Engineer: The site on this DUF2190 family protein from Bacillales mixes charged side chains, small hydrophobic patches and exposed backbone across strands and loops. A binder must cover the greasy parts while finding partners for the polar groups it takes out of water.

The target sequence is: MATYVNLDKIKATAHIESIVANVDLQNGQFLELGALQADGEARLATPSGDVTKGLVFHASVPLTYEDRTNELDFVLKAGKEGRAYVLETGNTISISESAVSGGAKKGDKVVPAPTGFAKATEAVTGLHGDVIDIEVNAIAGKMVVIRITA

The starting design, a 77-residue minibinder, is: QSPLEPLQKYQRKYRQFRRNFNEFLRYYRQVRRRYPRGSRIMRQARRLNEDFMYNDRLYRRHLEYLRYQYYLARLAQ

Backbone model:
């Protein structure tokens, strides 16, 4: 089931990385960046929740792909170029509830995980989020609204 | 609980998003004047423009849905 992501609040000068992975990626996954690819622009990206590694957040636009244009079926295929964001304090995103493990509710803290976010079970340091709302989206269903601290 | 409340809440959220997008558009126009089309800064700005446009479309689609739900609620009275 595809993860749906809205970039609710990002800066006009937000930092985007071009990425490629050796595996299929869902939107909403956190990634570690690796080697610069032969084109001199894209970097190898690997799913990760390790906040000590300078994570980026996968949010590719689904409309540019040959096969499918449905947001609910979007997958960035292995080897295809996508986009990821360096999240900053004060950014707000909405993400499918299915990408937030541990059953996070409004007021909970969440941390990066390879599959999206996970409910924090201990004190958090570094990159994390606060769940500020749960919304129902007409297209994607239940969405978790997260404010970022980085 | 008013059937208008979900629509009004999301309209406020969309207005906040539009302020951010408009700020970006002012930045984008300045960057387009100052930098060549092939420059790294222009490539980044174009990608960000695509993302803002896509998120704007998502907001507008959800607003259409909420307006229709409000319309149906009014008819049921």
């Amino acid at each position: 089931m595809a993860t749906y992501v809205n970039l609710d609040k990002i800066k006009a000068t937000a930092h985007i990385e071009s990425i490629v992975a050796n595996v299929d990626l869902q939107n909403g996954q956190f990634l570690e960046l690796g080697a610069l690819q032969a084109d001199g622009e894209a970097r190898l990206a690997t799913p990760s929740g390790d906040v000590t590694k300078g994570l980026v957040f996968h949010a590719s636009v689904p409309l540019t792909y040959e096969d499918r244009t449905n947001e609910l079926d979007f997958v960035l295929k292995a080897g295809k170029e996508g986009r990821a964001y360096v999240l900053e304090t004060g950014n707000t995103i909405s993400i499918s509830e299915s990408a937030v493990s541990g059953g996070a509710k409004k007021g909970d803290k969440v941390v990066p995980a390879p599959t999206g976010f996970a409910k924090a079970t201990e004190a958090v340091t570094g990159l994390h989020g606060d769940v500020i709302d749960i919304e129902v989206n007409a297209i994607a269903g239940k969405m978790v609204v997260i404010r970022i601290t980085a | 609980q008013s059937p208008l409340e979900p629509l009004q809440k999301y309209q406020r959220k969309y207005r906040q998003f539009r302020r951010n997008f408009n700020e970006f558009l002012r930045y984008y126009r300045q960057v387009r004047r100052r930098y060549p089309r092939g420059s790294r800064i222009m490539r980044q700005a174009r990608r960000l423009n695509e993302d803002f446009m896509y998120n704007d479309r998502l907001y507008r689609r959800h607003l259409e849905y909420l307006r229709y739900q409000y319309y149906l609620a009014r008819l049921a009275q």

How do they meet?

Analyst: Through two binder helices, with the second supplying most of the contacts. All structures and effects on binding here are computed from a model's assessment of the interface, and none is measured.

Engineer: The first round makes Asp51→Pro, Tyr54→Phe and Tyr65→Phe in the binder's second helix. What happens?

Analyst: Predicted binding is weaker. Originally, Asp51 forms a salt bridge with target Arg83 and a hydrogen bond with target Tyr85, while the tyrosines cover the target's Val61, Pro62 and Ala138. The variant cannot be placed reliably. Proline removes the charge and tends to break helices, making it a suspect, though the mutations are not separated.

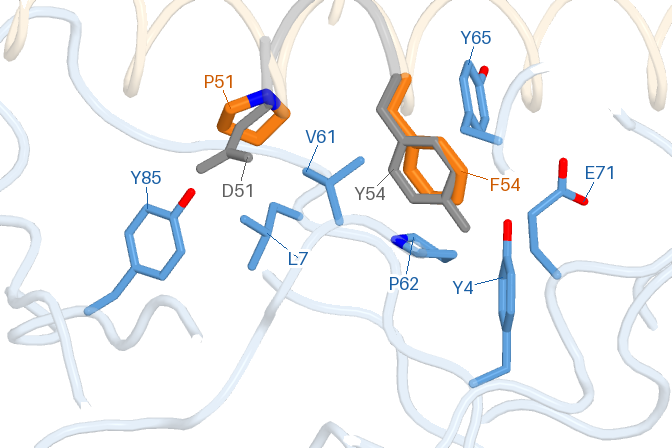
Tyr54→Phe and Asp51→Pro near target Val61, Pro62 and Tyr85, with old side chains gray, new ones orange and target residues blue. Each close-up shows one of several predicted models, with close polar atoms joined by dashes; the description keeps to bonds found in a majority of the models.

Engineer: What about Lys13→Tyr, in the first helix?

Analyst: It is predicted to weaken binding. The lysine pairs with two target acids, Asp8 and Glu135. The model settles on no arrangement for the variant, but a neutral ring presumably cannot replace a positive charge between carboxylates.

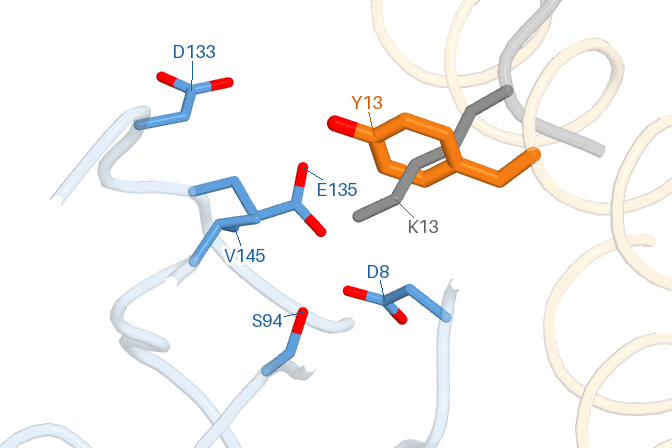
Lys13→Tyr beside target Asp8, Ser94 and Glu135.

Engineer: And Tyr65→Trp, further along the second helix?

Analyst: Computed binding is about the same. Either ring rests against target Ala138, whose small side chain probably offers little extra surface to a larger partner. Tyrosine stays.

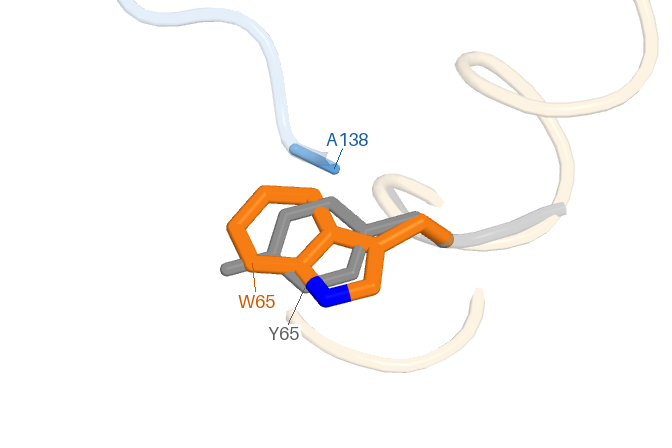
Tyr65→Trp next to target Ala138.

Engineer: How do Lys13→Phe, Asn20→Trp and Arg61→Asn fare together?

Analyst: Predicted affinity falls. Lys13 gives up its charge again, as does Arg61, which pairs with target Glu71 and lies against target Ile139. Asn20, in the first helix, only grazes the target's Lys9 and Ile10 beforehand. Lost salt bridges are a plausible cause, but the new contacts are too uncertain to read.

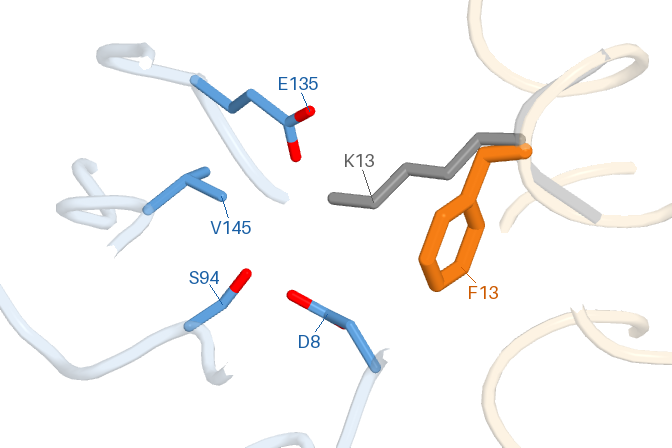
Lys13→Phe near target Asp8 and Glu135, with the variant laid onto the earlier design's pose.

Engineer: What does Arg57→Lys do in the second helix?

Analyst: It leaves predicted binding essentially unchanged. The charge is conserved, and neither side chain holds a consistent contact with the target in this design. Arginine is retained.

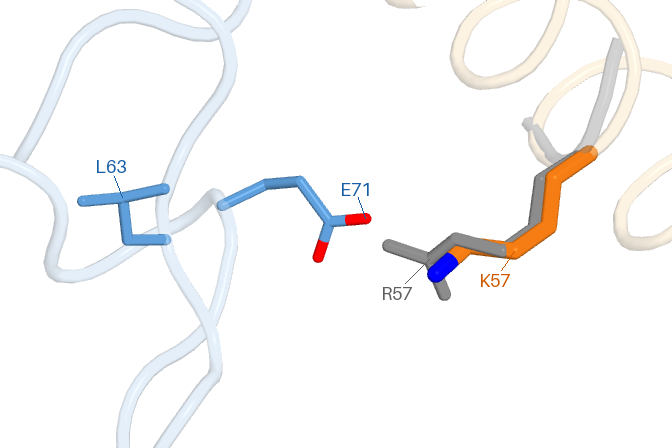
Arg57→Lys with target Leu63 and Glu71.

Engineer: And Glu23→His, in the first helix?

Analyst: The design ranks about the same. Both residues merely brush target Ala12, so the charge here seems to matter little. The starting sequence remains the best design so far.

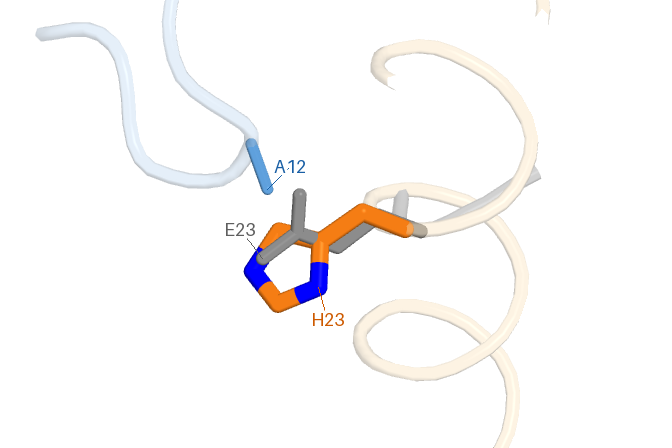
Glu23→His beside target Ala12.

Engineer: What comes of Tyr59→Met, in the second helix?

Analyst: Predicted binding is much stronger, and this becomes the best design so far. Tyrosine hydrogen-bonds to target Asp8, whereas methionine just skims target Asn6. Elsewhere, binder Tyr10 and Gln16 settle against target Glu135 and Lys9, and binder Asn20 bonds to the backbone of target Ile10. Some contacts go, including binder Tyr27 against target Thr13. Methionine's own contact hardly explains the gain; perhaps removing tyrosine lets the first helix seat better.

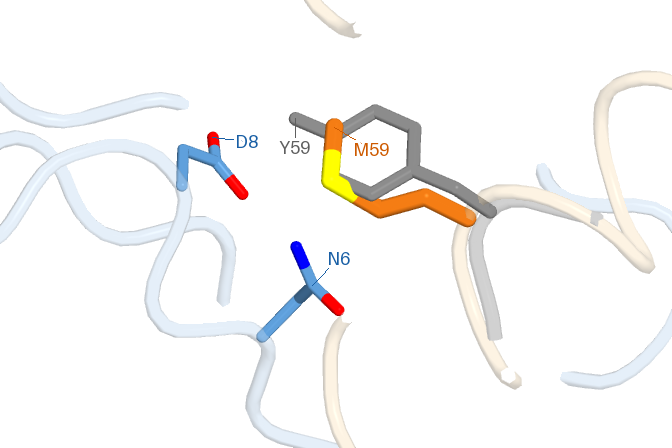
Tyr59→Met near target Asn6 and Asp8.

Engineer: With Met59 carried forward, what does Gln44→Asp do?

Analyst: Computed binding goes down. From the second helix, glutamine hydrogen-bonds to the backbone of target Ile16. Aspartate is shorter, lacks the amide donor and hardly reaches that residue. A new salt bridge between binder Arg40 and target Glu41 apparently does not compensate.

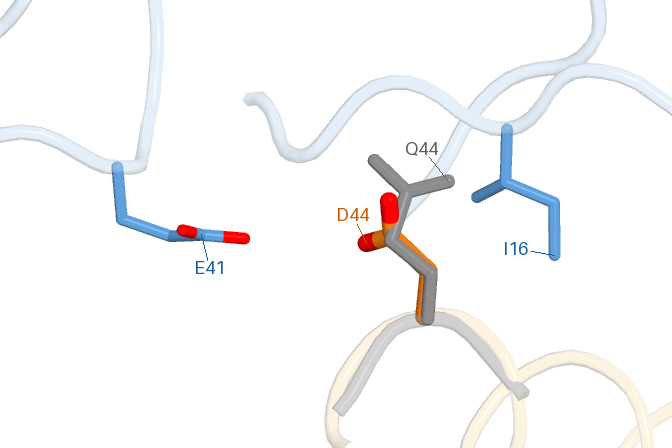
Gln44→Asp with target Ile16 and Glu41.

Engineer: The next round combines Phe17→Asn, Tyr54→Phe and Arg61→Gly. How does it rank?

Analyst: Far worse. In the first helix, Asn17 turns a glancing contact into a bond with the backbone of target Asp8, while Phe54 still covers target Val61 and Pro62. Glycine, however, loses the arginine's hold on target Glu71 and Ile139, and it generally destabilizes helices. That may be the main cost, although the other mutations could contribute.

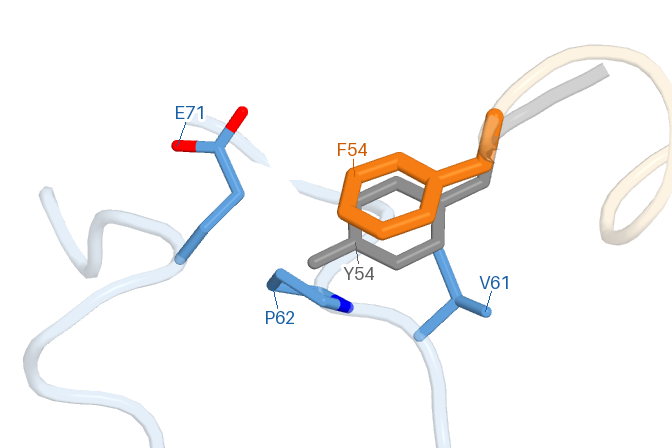
Tyr54→Phe beside target Val61, Pro62 and Glu71.

Engineer: What about Tyr54→Asn alone?

Analyst: Predicted affinity falls sharply. Tyrosine spans target Val61 and Pro62, but asparagine reaches only the valine, and binder Gln44 also loses its backbone bond. Aromatic rings stack well against proline, so this patch probably needs a broad face that a small amide cannot supply.

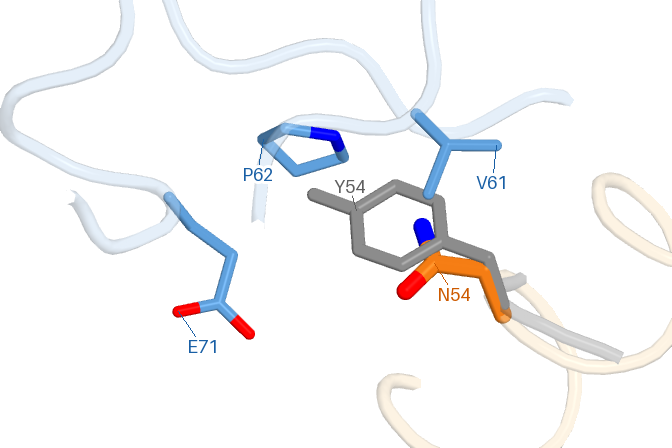
Tyr54→Asn with target Val61, Pro62 and Glu71.

Engineer: And Gln16→Glu with Leu48→Met and Glu50→Ile?

Analyst: Together they are predicted to weaken binding greatly. Glu16 adds a salt bridge to the existing contact with target Lys9. In the second helix, though, Ile50 trades a salt bridge with target Arg83 for contact with target Val61, and Met48 keeps the target's Ala14 and Ile16 but loses its Tyr85. Disruption around that arginine and tyrosine seems to outweigh the added pair.

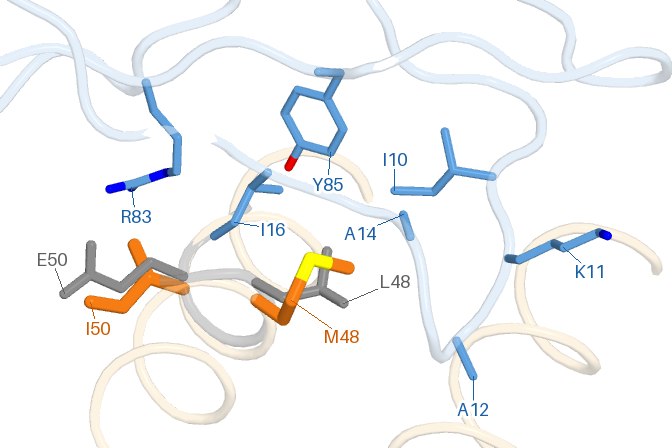
Leu48→Met and Glu50→Ile near target Ala14, Ile16, Arg83 and Tyr85.

Engineer: What follows from Glu23→Asp, Asp51→Asn and Leu58→Val?

Analyst: Computed binding drops a long way. Asn51 hydrogen-bonds to the target's Arg83, Tyr85 and Ala59 backbone, but cannot keep the aspartate's salt bridge. Asp23 draws back from target Ala12, and Val58 retains target Tyr4 while losing target Glu71. Neutral hydrogen bonds may be a poor substitute for the charge pair, though the two shortened side chains could share the blame.

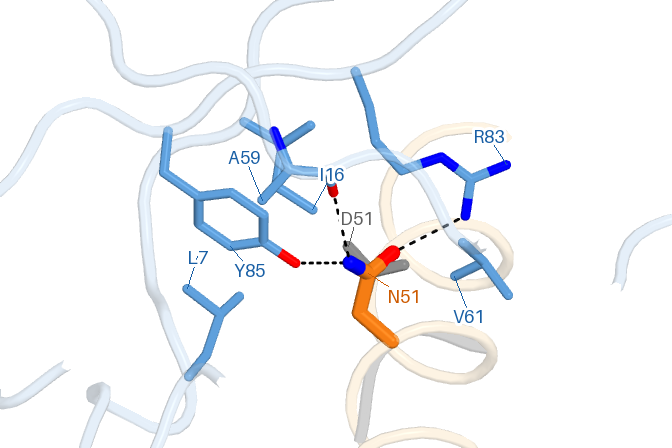
Asp51→Asn among target Ala59, Val61, Arg83 and Tyr85.

Engineer: How about Arg47→Met, Arg60→Gln and Arg61→Gln, all in the second helix?

Analyst: That variant ranks worse. Met47 lies against target Ile16 and Arg83, giving up salt bridges to target Glu41 and Glu81 and a hydrogen bond to target Ser18. Gln61 loses the pairing with target Glu71, and position 60 has no lasting contact either way. Reduced attraction to the target's acids is a reasonable reading.

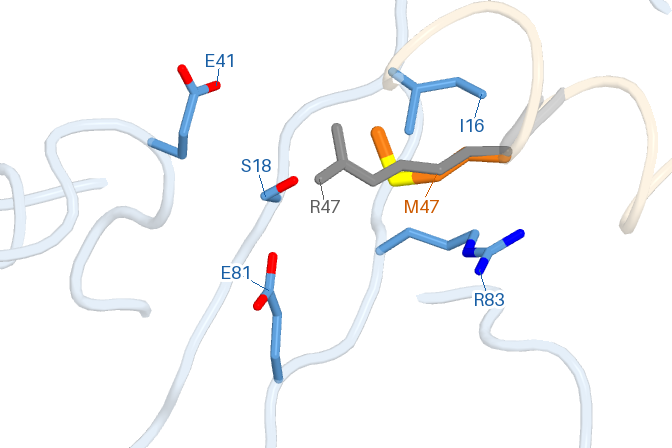
Arg47→Met near target Ile16, Ser18, Glu41, Glu81 and Arg83.

Engineer: What do Phe52→Tyr, Asn55→Asp and Arg57→His do to that helix's binding?

Analyst: Predicted binding is far weaker. Position 52 exchanges nonpolar contact with target Ile10 and Ala12 for a bond to the isoleucine's backbone. Asp55 keeps a bond to the backbone of target Leu7 and adds one to target Tyr4. His57 loses a salt bridge that arginine makes with target Glu71 in the Met59 design. That loss, or the cost of partly burying Asp55, might exceed what the new bonds return.

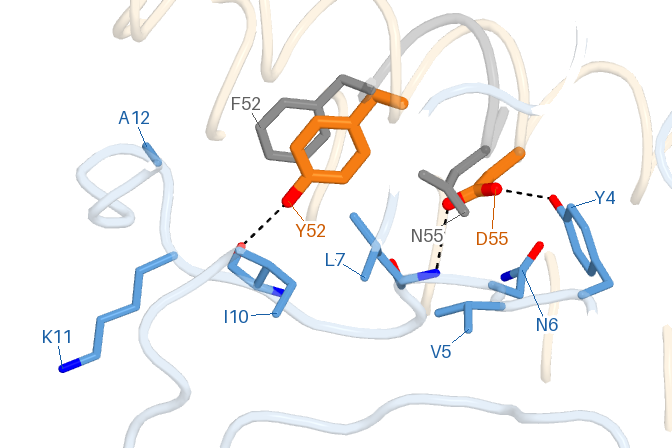
Asn55→Asp and Phe52→Tyr beside target Tyr4, Leu7, Ile10 and Ala12.

Engineer: And Tyr10→Gln, Leu48→Gly and Glu50→Asp?

Analyst: Predicted affinity falls steeply, and no trustworthy complex emerges. Beforehand, Tyr10 touches target Glu135, Leu48 sits among target Ala14, Ile16 and Tyr85, and Glu50 pairs with target Arg83. Glycine would leave the hydrophobic patch uncovered and loosen the helix, while aspartate would shorten the acid's reach, but both explanations are inferences.

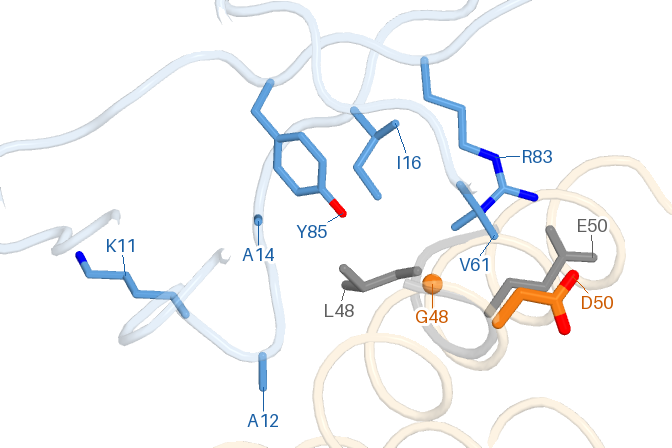
Leu48→Gly and Glu50→Asp with target Ala14, Ile16, Arg83 and Tyr85.

Engineer: What is the result of Lys9→Leu, Tyr10→Ile and Arg47→Glu?

Analyst: The design ranks much worse, with its position on the target unresolved. Leucine removes the charge that pairs with target Asp133, and isoleucine replaces the ring against target Glu135. Glu47 puts an acid where arginine engages target Glu41 and Glu81, so repulsion plausibly adds to the lost salt bridges.

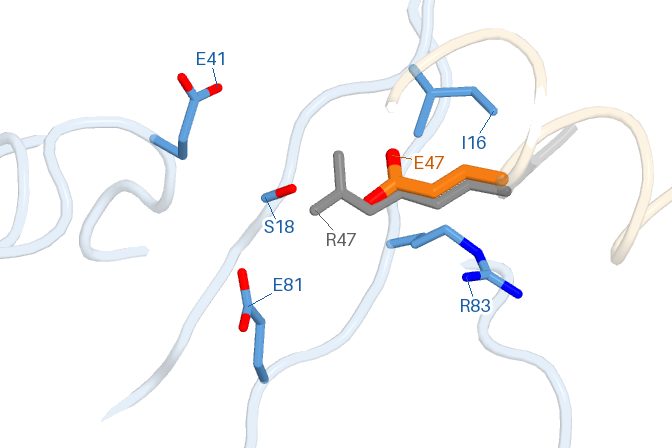
Arg47→Glu near target Glu41, Glu81 and Arg83.

Engineer: How does Met59→Phe compare?

Analyst: Computed binding holds about level, so methionine stays. Phenylalanine leans on target Asp8 in place of the faint contact with target Asn6, and binder Tyr10 leaves target Glu135. Since a ring is tolerated here, the original tyrosine's drawback is probably its hydroxyl, despite the hydrogen bond it makes.

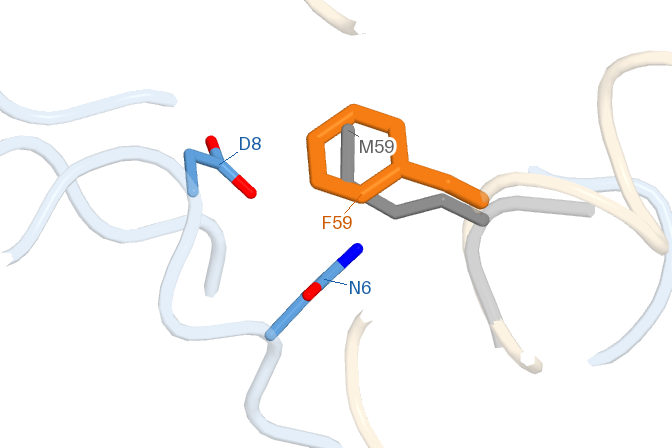
Met59→Phe beside target Asn6 and Asp8.

Engineer: What about Arg47→Trp, Phe52→Gln and Gln69→Arg, in the second helix?

Analyst: Predicted affinity rises, and all three join Met59 in the best design so far. Trp47 gives up the arginine's salt bridges but spreads across target Ile16, Ser18 and Arg83, and it removes a positive charge close to that target arginine. Gln52 swaps contact with target Ile10 and Ala12 for a bond to the backbone of target Leu7. Position 69 has no stable partner before or after. Broad packing with less repulsion could explain the gain, but Met47 also removes that charge in a variant that ranks worse, and no mutation here is isolated.

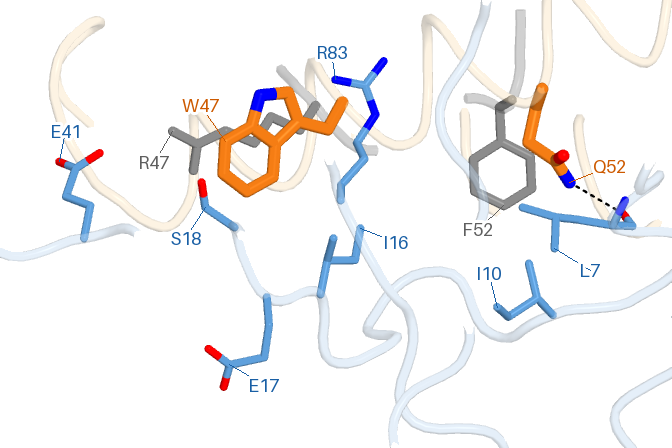
Arg47→Trp and Phe52→Gln with target Leu7, Ile10, Ile16, Ser18 and Arg83.

Engineer: On that design, what do Pro6→Gln, Phe24→Gln and Gln44→Asp do?

Analyst: They are predicted to strengthen binding, and all are kept. In the first helix, Gln24 preserves the contact with target Ala12 and adds a bond to the backbone of target Ile10. Position 6 never holds the target, though replacing proline might steady the helix. Asp44 rests against target Ile16 without the glutamine's backbone bond, which binder Arg43 now supplies. Because Gln44→Asp alone ranks worse in the earlier design, either its new surroundings accommodate it or its companions outweigh its cost.

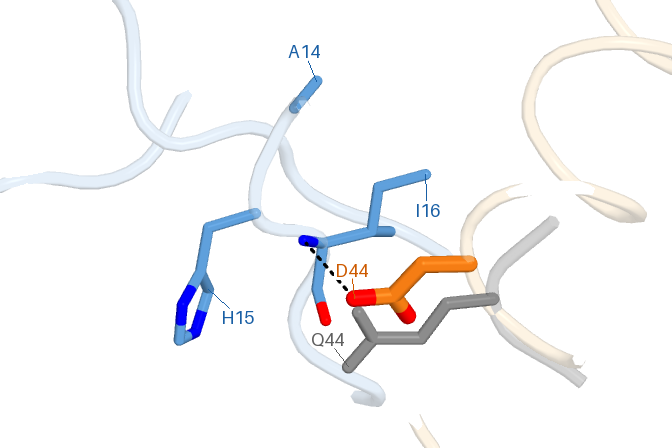
Gln44→Asp near target Ala14, His15 and Ile16.

Engineer: Which design is best overall?

Analyst: The one carrying Pro6→Gln, Phe24→Gln, Gln44→Asp, Arg47→Trp, Phe52→Gln, Tyr59→Met and Gln69→Arg. Its predicted binding is far stronger than at the start, and its interface is modelled with confidence.

Its sequence is: QSPLEQLQKYQRKYRQFRRNFNEQLRYYRQVRRRYPRGSRIMRDARWLNEDQMYNDRLMRRHLEYLRYRYYLARLAQ

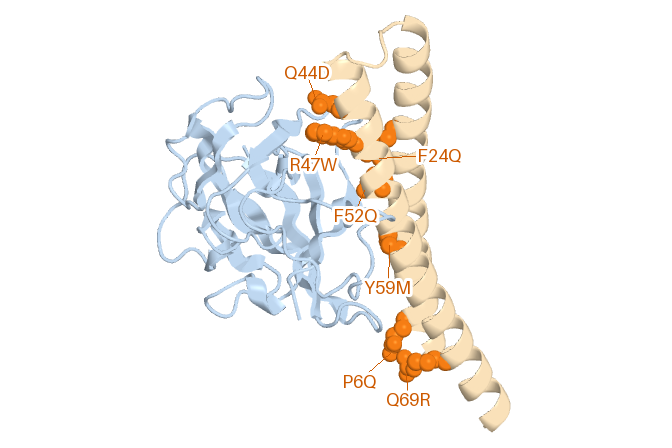
The whole final complex, with the target pale blue, the binder pale orange and side chains that differ from the start as orange spheres.

Engineer: So what does this target want from a binder?

Analyst: The predictions favor hydrophobic contacts along the second helix, flanked by matched charges. The clearest single-mutation evidence supports a large aromatic residue at binder position 54, over target Val61 and Pro62, a positive residue at 13, between target Asp8 and Glu135, and methionine or phenylalanine in place of tyrosine at 59.

Grouped mutations suggest, less firmly, leucine at 48 against target Tyr85, acids at 50 and 51 facing target Arg83, and arginines at 57 and 61 facing target Glu71. The better-ranked combinations also put tryptophan at 47 and glutamines at 24 and 52, where their amides reach the target's backbone. Binder positions 23 and 65 tolerate the single substitutions tried.

The predictions argue against proline or glycine within the contacting stretch of the second helix, an acid at 47, and stripping away the charges that meet the target's acids. They also caution against trading a salt bridge for extra hydrogen bonds, since several variants that do so rank far worse.